User: Which surface of the target does this minibinder cover? The target is the ECF transporter S component from an Acidobacteriaceae bacterium.

Target sequence: MEEKRPSFQPLAITLTVVAAVLRLIPHPPNFAPVGSVALFGGARLRGWQAFVVPVLAMLITDPILSRMAGFPAYSWTSLVIYSCFMINVALGRAFLRRSSNPGRIAAVALAGSLQFYLITNFFVWLGDASLYARTASGLIDCYIAALPFLGRTVLGDLFYSAALFGAYALLSRHAVRGNGRTAAA

Starting binder: SELEEYQRLVEEDFKTMDKAAEDVVKPAADFAKAVANADSKGGAKKIEEAAEKLAKALLAMRNNEEAKKVRKELIDKFPINVPLHFGRQ

Co-folded model of the target and the binder:
Amino acid sequence: MEEKRPSFQPLAITLTVVAAVLRLIPHPPNFAPVGSVALFGGARLRGWQAFVVPVLAMLITDPILSRMAGFPAYSWTSLVIYSCFMINVALGRAFLRRSSNPGRIAAVALAGSLQFYLITNFFVWLGDASLYARTASGLIDCYIAALPFLGRTVLGDLFYSAALFGAYALLSRHAVRGNGRTAAA
Amino acid sequence: SELEEYQRLVEEDFKTMDKAAEDVVKPAADFAKAVANADSKGGAKKIEEAAEKLAKALLAMRNNEEAKKVRKELIDKFPINVPLHFGRQ
């Protein structure tokens, strides 16, 4: 039976915000903290903050990233992307709230990578007939063409989840110990 | 075809970014190891040092001219597909 995780919300909020800002720092394609930010926020933030803080961080950083890299912000594709982001928040909240198990974190991160891959590429196929025929073979071609993106997403989700959940575990442990100690030693 | 060109550019983007990222692999692994060993004496300092090395490696990757050129061509040619596939930026 896992112990109830420490209620150290200032650290969890700080890590969520810092990780969201890290998406603005150069990184390999899809090797980004975004999926992990959602998982971590869902897993470690309490109540309504689990949804609001990561979403607000994305809403603020999206226009900055759009201007830096030329990706459109706040288009119909954004609705798809934000839906997948919210699914990751829900996954973190449902499966990781009471766990620091690295295997469980990795499995849930993989699930988040897979749902993103499945949902976004369905909408690629649906939304751009010039690249993929509106047939079953066109849909299959779309998913096959997107497999390299899935690979990068998985690696990024695993790396940043290890960093976020690991940093939280370390820093919350030191903060709790410091808070409960006097200068007696 | 247009699909073949897209697939070619994505493959080239991944190859050039993998080459550009070669020096990130060890700092990233060292950072993960430092976090895993946070209990050890000086653990917080080791995490800070590993994070600094990782950040430096990431900035060097950003400055890779070949990778930047390929990425720009990909975005310029496929402005609809790239947001959905690269939506985890």
């Amino acid at each position: 039976m896992e112990e109830k995780r420490p209620s150290f919300q200032p650290l969890a909020i700080t890590l969520t915000v810092v990780a969201a800002v890290l998406r603005l720092i150069p990184h390999p394609p899809n090797f980004a903290p975004v999926g992990s930010v959602a998982l971590f926020g869902g897993a470690r933030l309490r109540g309504w903050q689990a949804f609001v803080v990561p979403v607000l961080a994305m809403l603020i950083t999206d226009p900055i990233l759009s201007r830096m890299a030329g990706f459109p912000a706040y288009s119909w594709t954004s609705l798809v992307i934000y839906s997948c982001f919210m699914i990751n928040v829900a996954l973190g909240r449902a499966f990781l709230r009471r766990s620091s198990n690295p295997g469980r974190i990795a499995a849930v991160a993989l699930a988040g990578s897979l749902q993103f891959y499945l949902i976004t590429n369905f909408f690629v196929w649906l939304g751009d007939a010039s690249l993929y025929a509106r047939t079953a073979s066109g849909l299959i071609d779309c998913y096959i063409a997107a497999l390299p993106f899935l690979g990068r997403t998985v690696l990024g989700d695993l790396f940043y989840s290890a960093a976020l959940f690991g940093a939280y575990a370390l820093l919350s442990r030191h903060a709790v110990r410091g808070n409960g100690r006097t200068a007696a030693a | 075809s247009e699909l073949e060109e897209y697939q070619r550019l994505v493959e080239e983007d991944f190859k050039t970014m993998d080459k550009a990222a070669e020096d990130v692999v060890k700092p990233a692994a060292d950072f993960a190891k430092a976090v895993a060993n946070a209990d050890s004496k000086g653990g917080a300092k080791k995490i800070e040092e590993a994070a600094e090395k990782l950040a430096k490696a990431l900035l060097a990757m950003r400055n890779n001219e070949e990778a930047k050129k390929v990425r720009k061509e990909l975005i310029d040619k496929f402005p609809i597909n790239v947001p959905l596939h690269f939506g985890r930026q």

Model: It covers a largely nonpolar surface made of the target's proline-rich loop around His27, the loops carrying Phe71 and Leu131, and helices bearing Val124, Phe149 and Arg152. The binder meets it mainly with its first helix, its short fourth helix and its tail. All structures and binding effects here are predictions from modelled interfaces, not measurements.

User: Is changing the binder's Phe14 to Gln good or bad for binding?

Model: Neither, by prediction, so Phe14 stays. Its ring, on the first helix, lies against the target's Pro29, Pro148, Phe149 and Arg152, while Gln reaches only Pro148. The contacts do not explain why that loss costs so little.

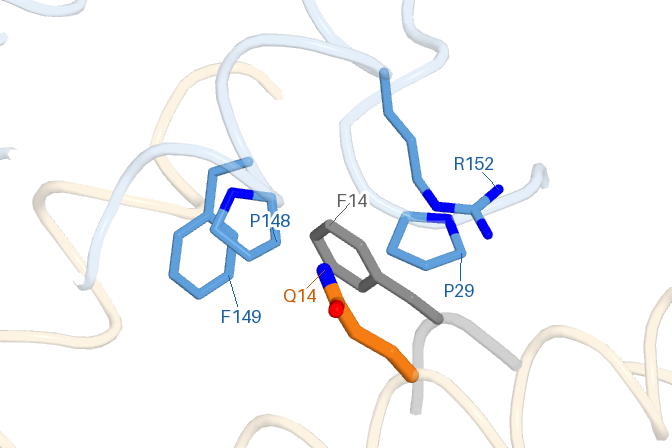
Phe14 to Gln near the target's Pro29, Pro148, Phe149 and Arg152, with the old side chain gray, the new one orange and target residues blue. Dashes in these pictures mark polar contacts in a single prediction; some don't hold up in repeat predictions, and the text doesn't count them.

User: Does Gln89 to Lys leave binding unchanged?

Model: No, predicted binding goes up, and this variant becomes the working design. At the binder's tip, Gln89 touches the target's His27 and Phe71, with its backbone hydrogen-bonded to His27. Lys lies against the target's Phe116 instead. The binder's Ile80 and Leu84 also gain contact with the target's Trp76 and Thr120, so the benefit may come from the fourth helix settling differently.

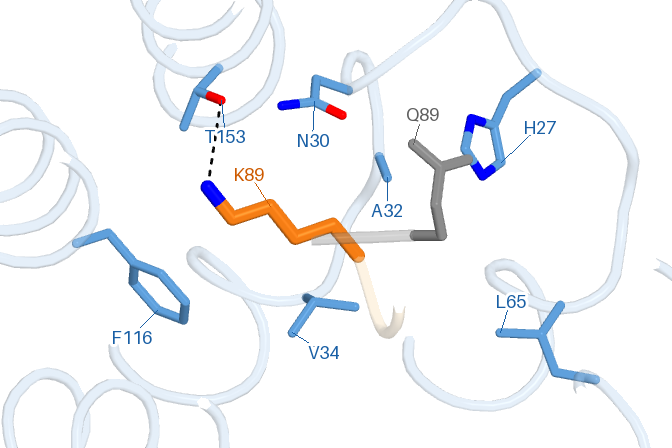
Gln89 to Lys, with the target's His27, Asn30 and Phe116.

User: How should a variant with Val10 to Met and Val82 to Thr rank against the working design?

Model: Below it in predicted binding, so neither is kept. Val10, on the first helix, touches the target's Phe149, and Val82, on the fourth, touches the target's Phe71. The variant has no reliable modelled placement. Either a longer chain or a new hydroxyl could disturb these nonpolar contacts.

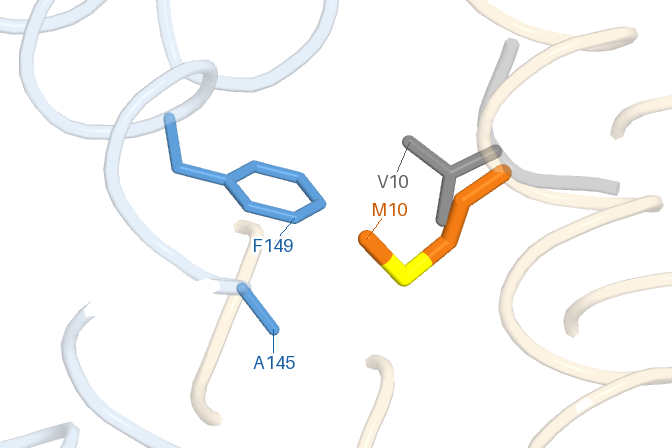
Val10 to Met, with the target's Ala145 and Phe149.

User: Is Val10 to Leu alone good or bad?

Model: Bad: predicted binding falls sharply, and Val10 stays. Again the binder cannot be placed with confidence. Leu and Met are both nonpolar but longer than Val, which suggests little spare room beside the target's Phe149.

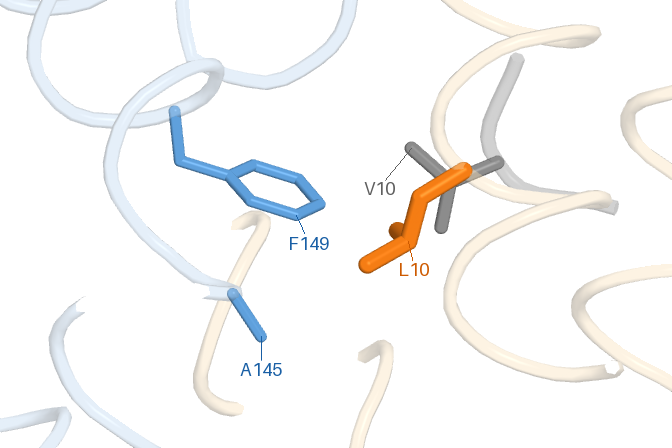
Val10 to Leu, with the target's Ala145 and Phe149.

User: Does Arg62 to Ile leave binding unchanged?

Model: No, it is predicted to go down, and Arg62 stays. From the binder's second helix, Arg62 rests against the target's Pro26 and Met68. A short, branched Ile may lack the reach, though its modelled position is too uncertain to tell.

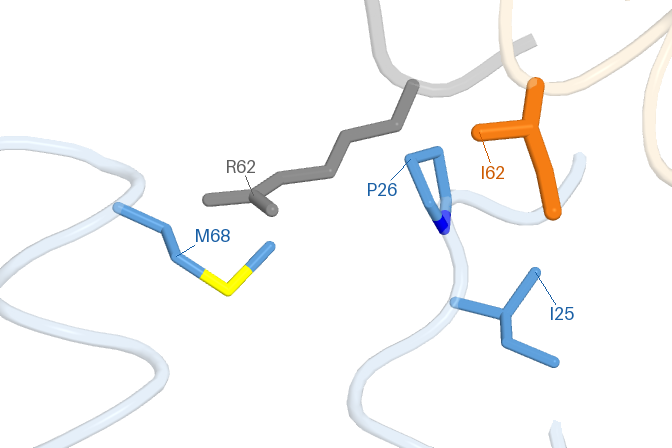
Arg62 to Ile, with the target's Ile25, Pro26 and Met68.

User: Where does Asn81 to Ala with Arg88 to Gln rank?

Model: Above the working design in the predictions, so both carry forward. Position 81, on the fourth helix, only grazes the target's Val124, Asp128 and Leu131 in either form. In the tail, Arg88 has a salt bridge to the target's Asp62 and a backbone hydrogen bond to its Arg23. Gln instead fits against the target's Asn30, Phe85, Phe116 and Thr153 and hydrogen-bonds to the Gly35 backbone. A smaller, neutral side chain may suit that site, but the gain belongs to the pair.

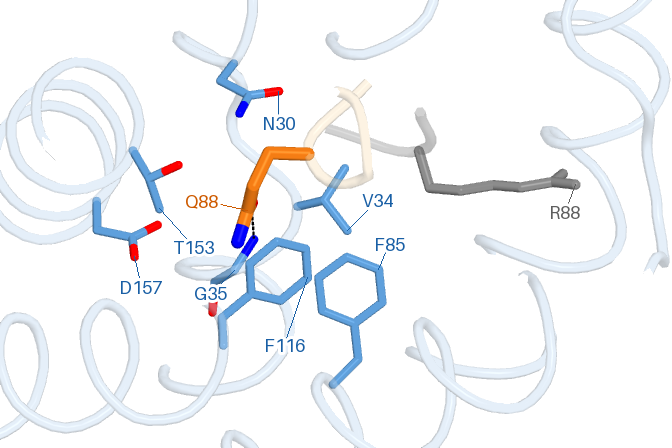
Arg88 to Gln, with the old binder laid onto the new pose, near the target's Asn30, Gly35, Phe85, Phe116 and Thr153.

User: Good or bad: Tyr6 to Phe with Phe86 to Thr?

Model: Bad for predicted binding, and both are dropped. On the first helix, Phe6 keeps the tyrosine's contact with the target's Leu131 and adds Phe149. On the fourth, Phe86 lies against the target's Pro29, Phe71 and Phe149, whereas Thr just brushes Asn30. The binder's Gln88 also loses its hydrogen bond. The missing ring seems the likelier cause, though it is not tested alone.

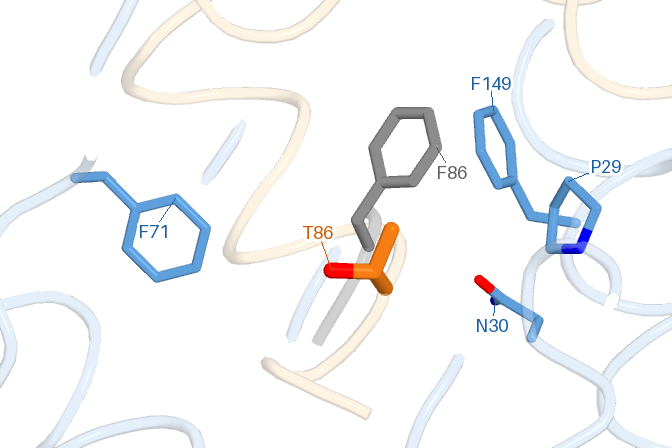
Phe86 to Thr, with the target's Pro29, Asn30, Phe71 and Phe149.

User: Does Lys89 to Gln, restoring the original residue, leave binding unchanged?

Model: No, predicted binding rises, and Gln89 returns to the working design. In this background Lys touches the target's Leu65 and Phe71, with a backbone hydrogen bond to Arg23. Gln keeps Phe71 and hydrogen-bonds to His27. Lys is favored with Asn81 and Arg88 in the binder, and Gln once those are replaced, so the preference here appears to depend on nearby residues.

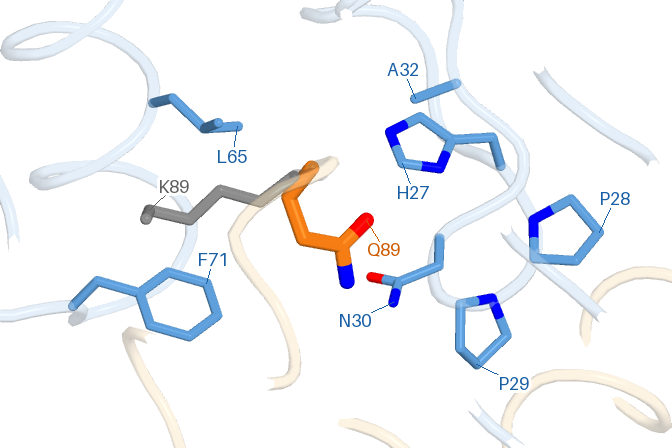
Lys89 to Gln, with the target's His27, Leu65 and Phe71.

User: How does Asp18 to Ser rank against the working design?

Model: Far below it in modelled binding, so Asp18 stays. This first-helix residue forms a salt bridge with the target's Arg152, while the short, uncharged Ser makes no lasting contact. The binder's Phe14 also loses the target's Pro148 and Phe149, suggesting that the charge pair holds the helix in position.

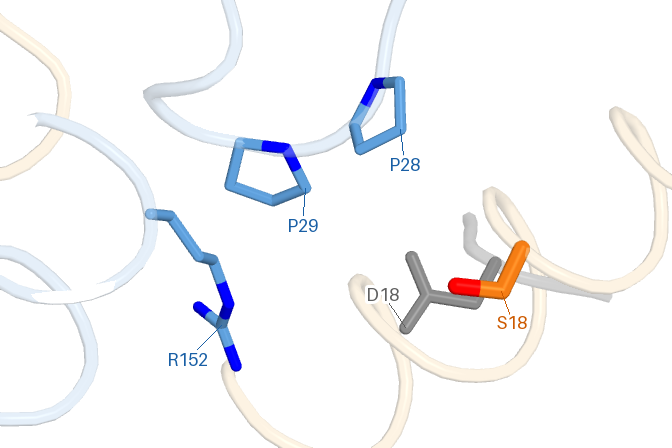
Asp18 to Ser, with the target's Pro28, Pro29 and Arg152.

User: Is Arg62 to Phe good or bad?

Model: Bad, the predictions say, and Arg62 stays. Phe touches the same target residues, Pro26 and Met68, so the contacts do not explain the drop. Since Ile also does worse, Arg's flexibility or polar end may matter.

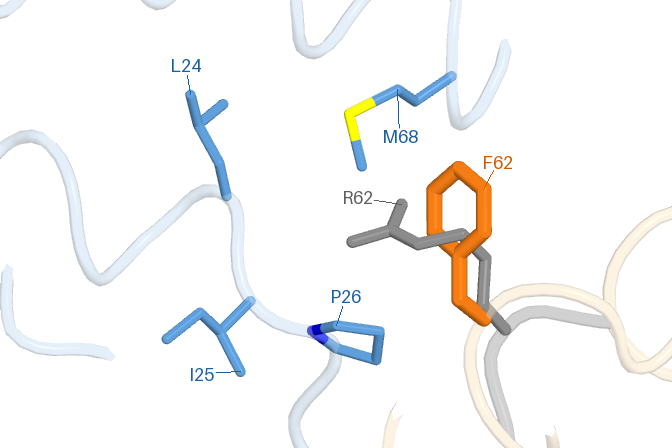
Arg62 to Phe, with the target's Leu24, Ile25, Pro26 and Met68.

User: Does Pro83 to Lys leave binding unchanged?

Model: Yes, it is predicted to stay about the same, and Pro83 is retained. This fourth-helix proline touches the target's Pro72 and Thr77, while Lys lies along Phe71, Thr77 and Ile81. The binder's Gln88 loses its hydrogen bond to the target's Gly35, so gains and losses may cancel.

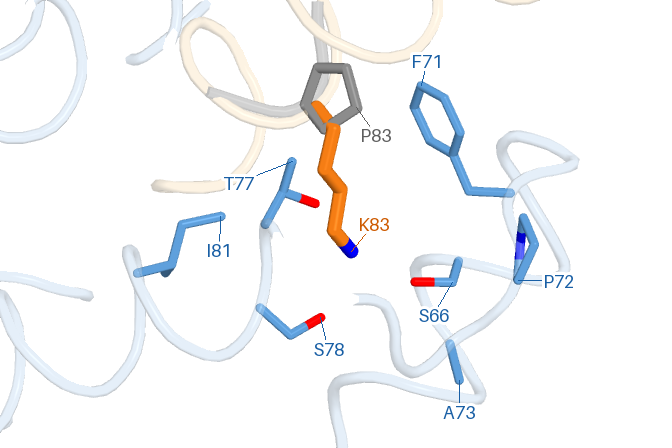
Pro83 to Lys, with the target's Phe71, Pro72, Thr77 and Ile81.

User: Where does Pro83 to Asn rank?

Model: Level with the working design in predicted binding, so it is not adopted. Asn keeps the target's Pro72 and Thr77 and adds a hydrogen bond to Thr77. That bond may only repay the cost of taking an amide out of water.

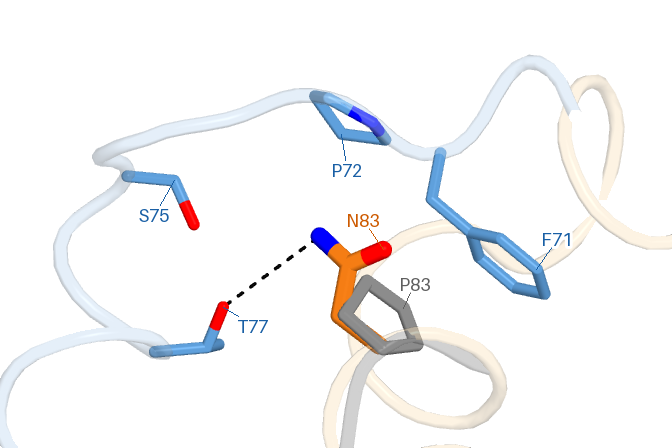
Pro83 to Asn, with the target's Phe71, Pro72 and Thr77.

User: Good or bad: Leu58 to Phe with His85 to Tyr?

Model: Very bad for predicted binding, and neither is kept. Leu58, on the second helix, touches the target's Ile25. His85, on the fourth, sits against the target's Val124 and Phe149, hydrogen-bonding to Asn121 and, through its own backbone, to Asn30. The variant yields no trustworthy arrangement. Both replacements are bulkier, so crowding at either site is plausible.

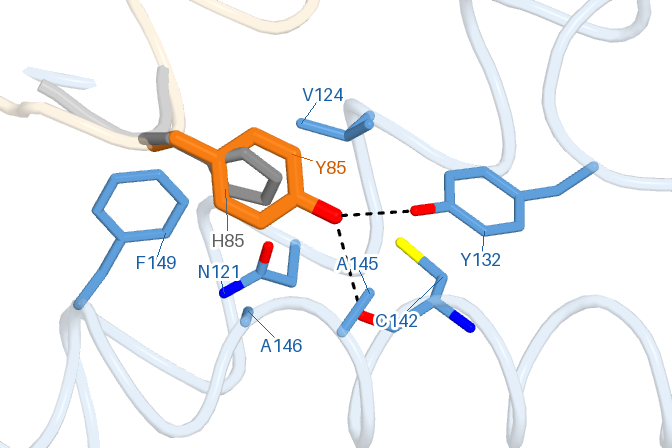
His85 to Tyr, with the target's Asn121, Val124 and Phe149.

User: Does Leu84 to Met with Phe86 to Ile leave binding unchanged?

Model: No, computed binding goes down, and both are dropped. Leu84, on the fourth helix, nestles among the target's Thr77, Val80, Thr120, Phe123 and Val124. Met keeps these and adds Trp76 and Ile81. Ile86 holds the target's Phe71 but loses Phe149. The ring may again be missed, though Met could share the blame.

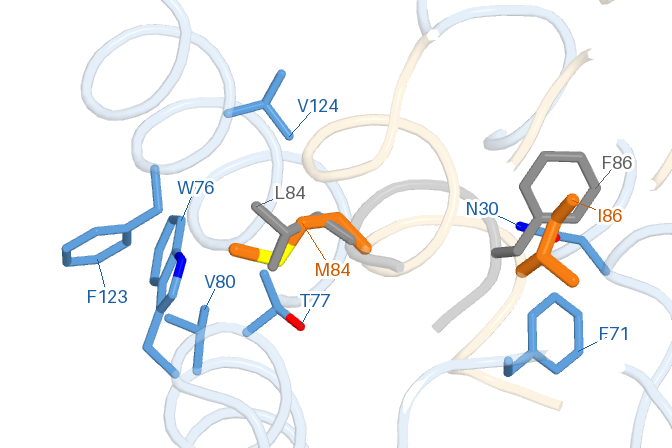
Leu84 to Met and Phe86 to Ile, with the target's Phe71, Trp76, Thr77, Val80, Phe123 and Val124.

User: How should Phe14 to Tyr rank?

Model: Far below the working design in predicted binding, so Phe14 stays. Tyr keeps the target's Pro29, Phe149 and Arg152 but loses Pro148, and the distant binder residue Gln88 trades its hydrogen bond to the target's Gly35 for one to Thr153. Gln at position 14 is tolerated in the starting design, so polarity alone is an unlikely cause. The longer ring system may shift the binder.

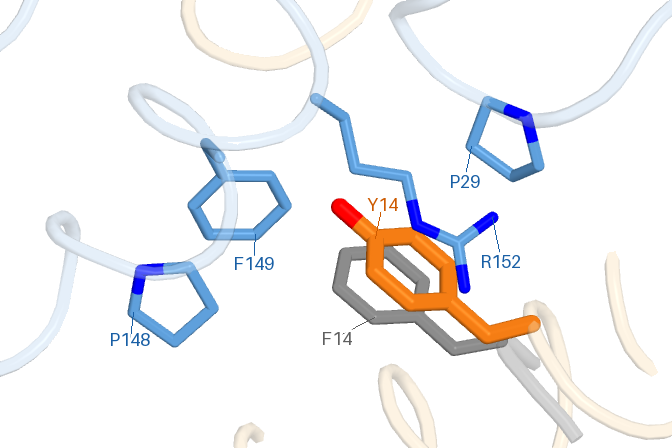
Phe14 to Tyr, with the target's Pro29, Pro148, Phe149 and Arg152.

User: Is Ala21 to Trp with Gly87 to Ala good or bad?

Model: Good, by prediction, and both join the working design. On the first helix, Ala21 scarcely reaches the target's Pro28, while Trp lies against His27 and Pro28. In the tail, Gly87 only skims the target, while Ala's methyl meets its Ile81 and Phe116. Both seem to fill unused space, and their shares cannot be separated.

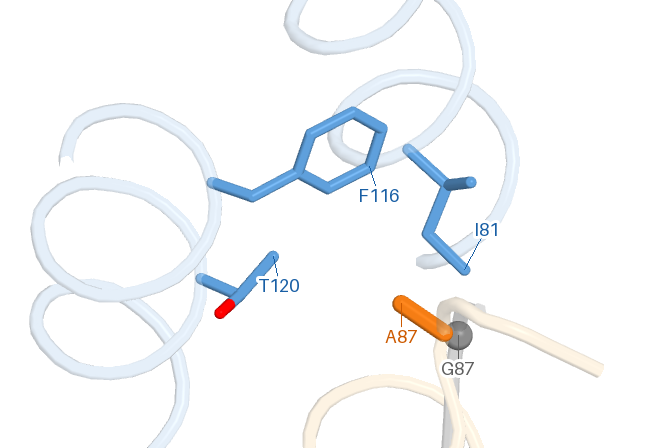
Gly87 to Ala, with the target's Ile81, Phe116 and Thr120.

User: Does Phe86 to Leu with Gln89 to Lys leave binding unchanged?

Model: No, predicted binding drops steeply, and neither is kept. Leu86 retains the target's Pro29 but loses Phe71 and Phe149. Lys89 touches the target's Ala32, giving up Phe71 and the hydrogen bonds to Arg23 and His27. Either loss could loosen this end of the binder.

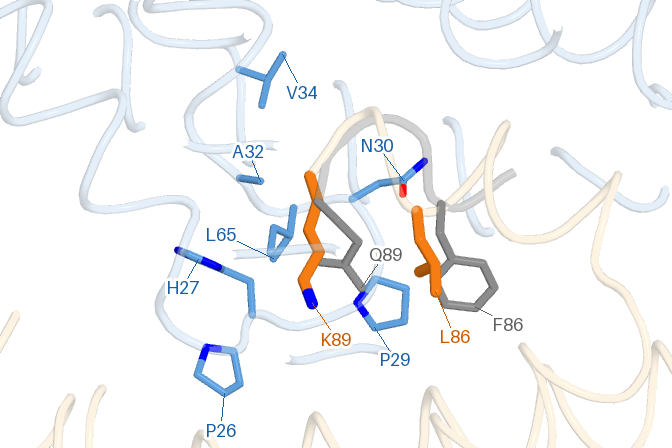
Phe86 to Leu and Gln89 to Lys, with the target's His27, Pro29, Asn30 and Ala32.

User: Where does Ile80 to Ala with Phe86 to Trp rank?

Model: Below the working design in predicted binding, so both are dropped. Ile80, on the fourth helix, rests on the target's Trp76 and Gly127, which Ala hardly reaches. Trp86 keeps the target's Pro29, Phe71 and Phe149. The lost Ile contact may be responsible, but so may the larger ring.

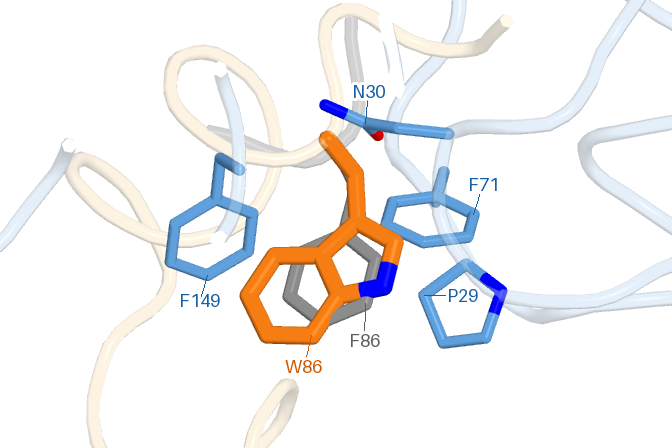
Phe86 to Trp, with the target's Pro29, Asn30, Phe71 and Phe149.

User: Which design is best overall, and what does this target want?

Model: The best carries Ala21 to Trp, Asn81 to Ala, Gly87 to Ala and Arg88 to Gln. It is predicted to bind far better than the start, with a confidently modelled interface.

Final binder: SELEEYQRLVEEDFKTMDKAWEDVVKPAADFAKAVANADSKGGAKKIEEAAEKLAKALLAMRNNEEAKKVRKELIDKFPIAVPLHFAQQ

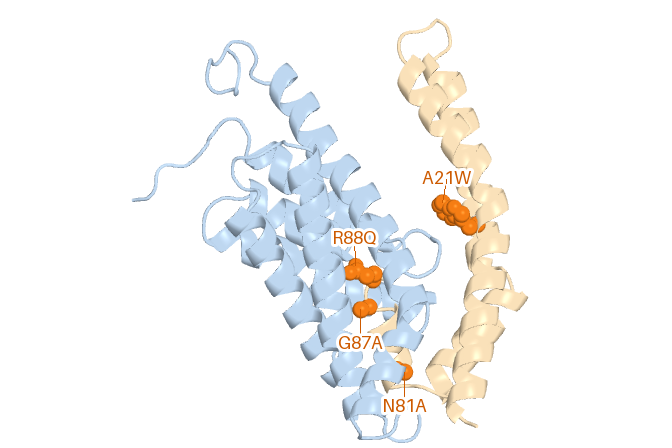
The whole final complex, with the target pale blue, the binder pale orange and side chains that differ from the start as orange spheres.

On the binder's first helix, the predictions favor a compact Val10 beside the target's Phe149 and an acidic Asp18 facing its Arg152. Position 14 accepts Phe or, in the starting design, Gln. On the second helix they favor Arg62, which in the final model hydrogen-bonds to the target's Leu24 backbone.

The fourth helix and tail carry much of the modelled interface: nonpolar Ile80 and Leu84, hydrogen-bonding His85, and Phe86 between the target's Pro29, Phe71 and Phe149. Every variant replacing Phe86 does worse, though each has a second substitution. Trp21 with Ala87, and Ala81 with Gln88, are favored as pairs, and with Gln88 present Gln89 is preferred to Lys. Position 83 tolerates Pro, Lys or Asn.

The predictions argue against longer side chains at binder position 10, Tyr at 14, losing the charge at 18, hydrophobic replacements at 62, and enlarging 58 and 85 together.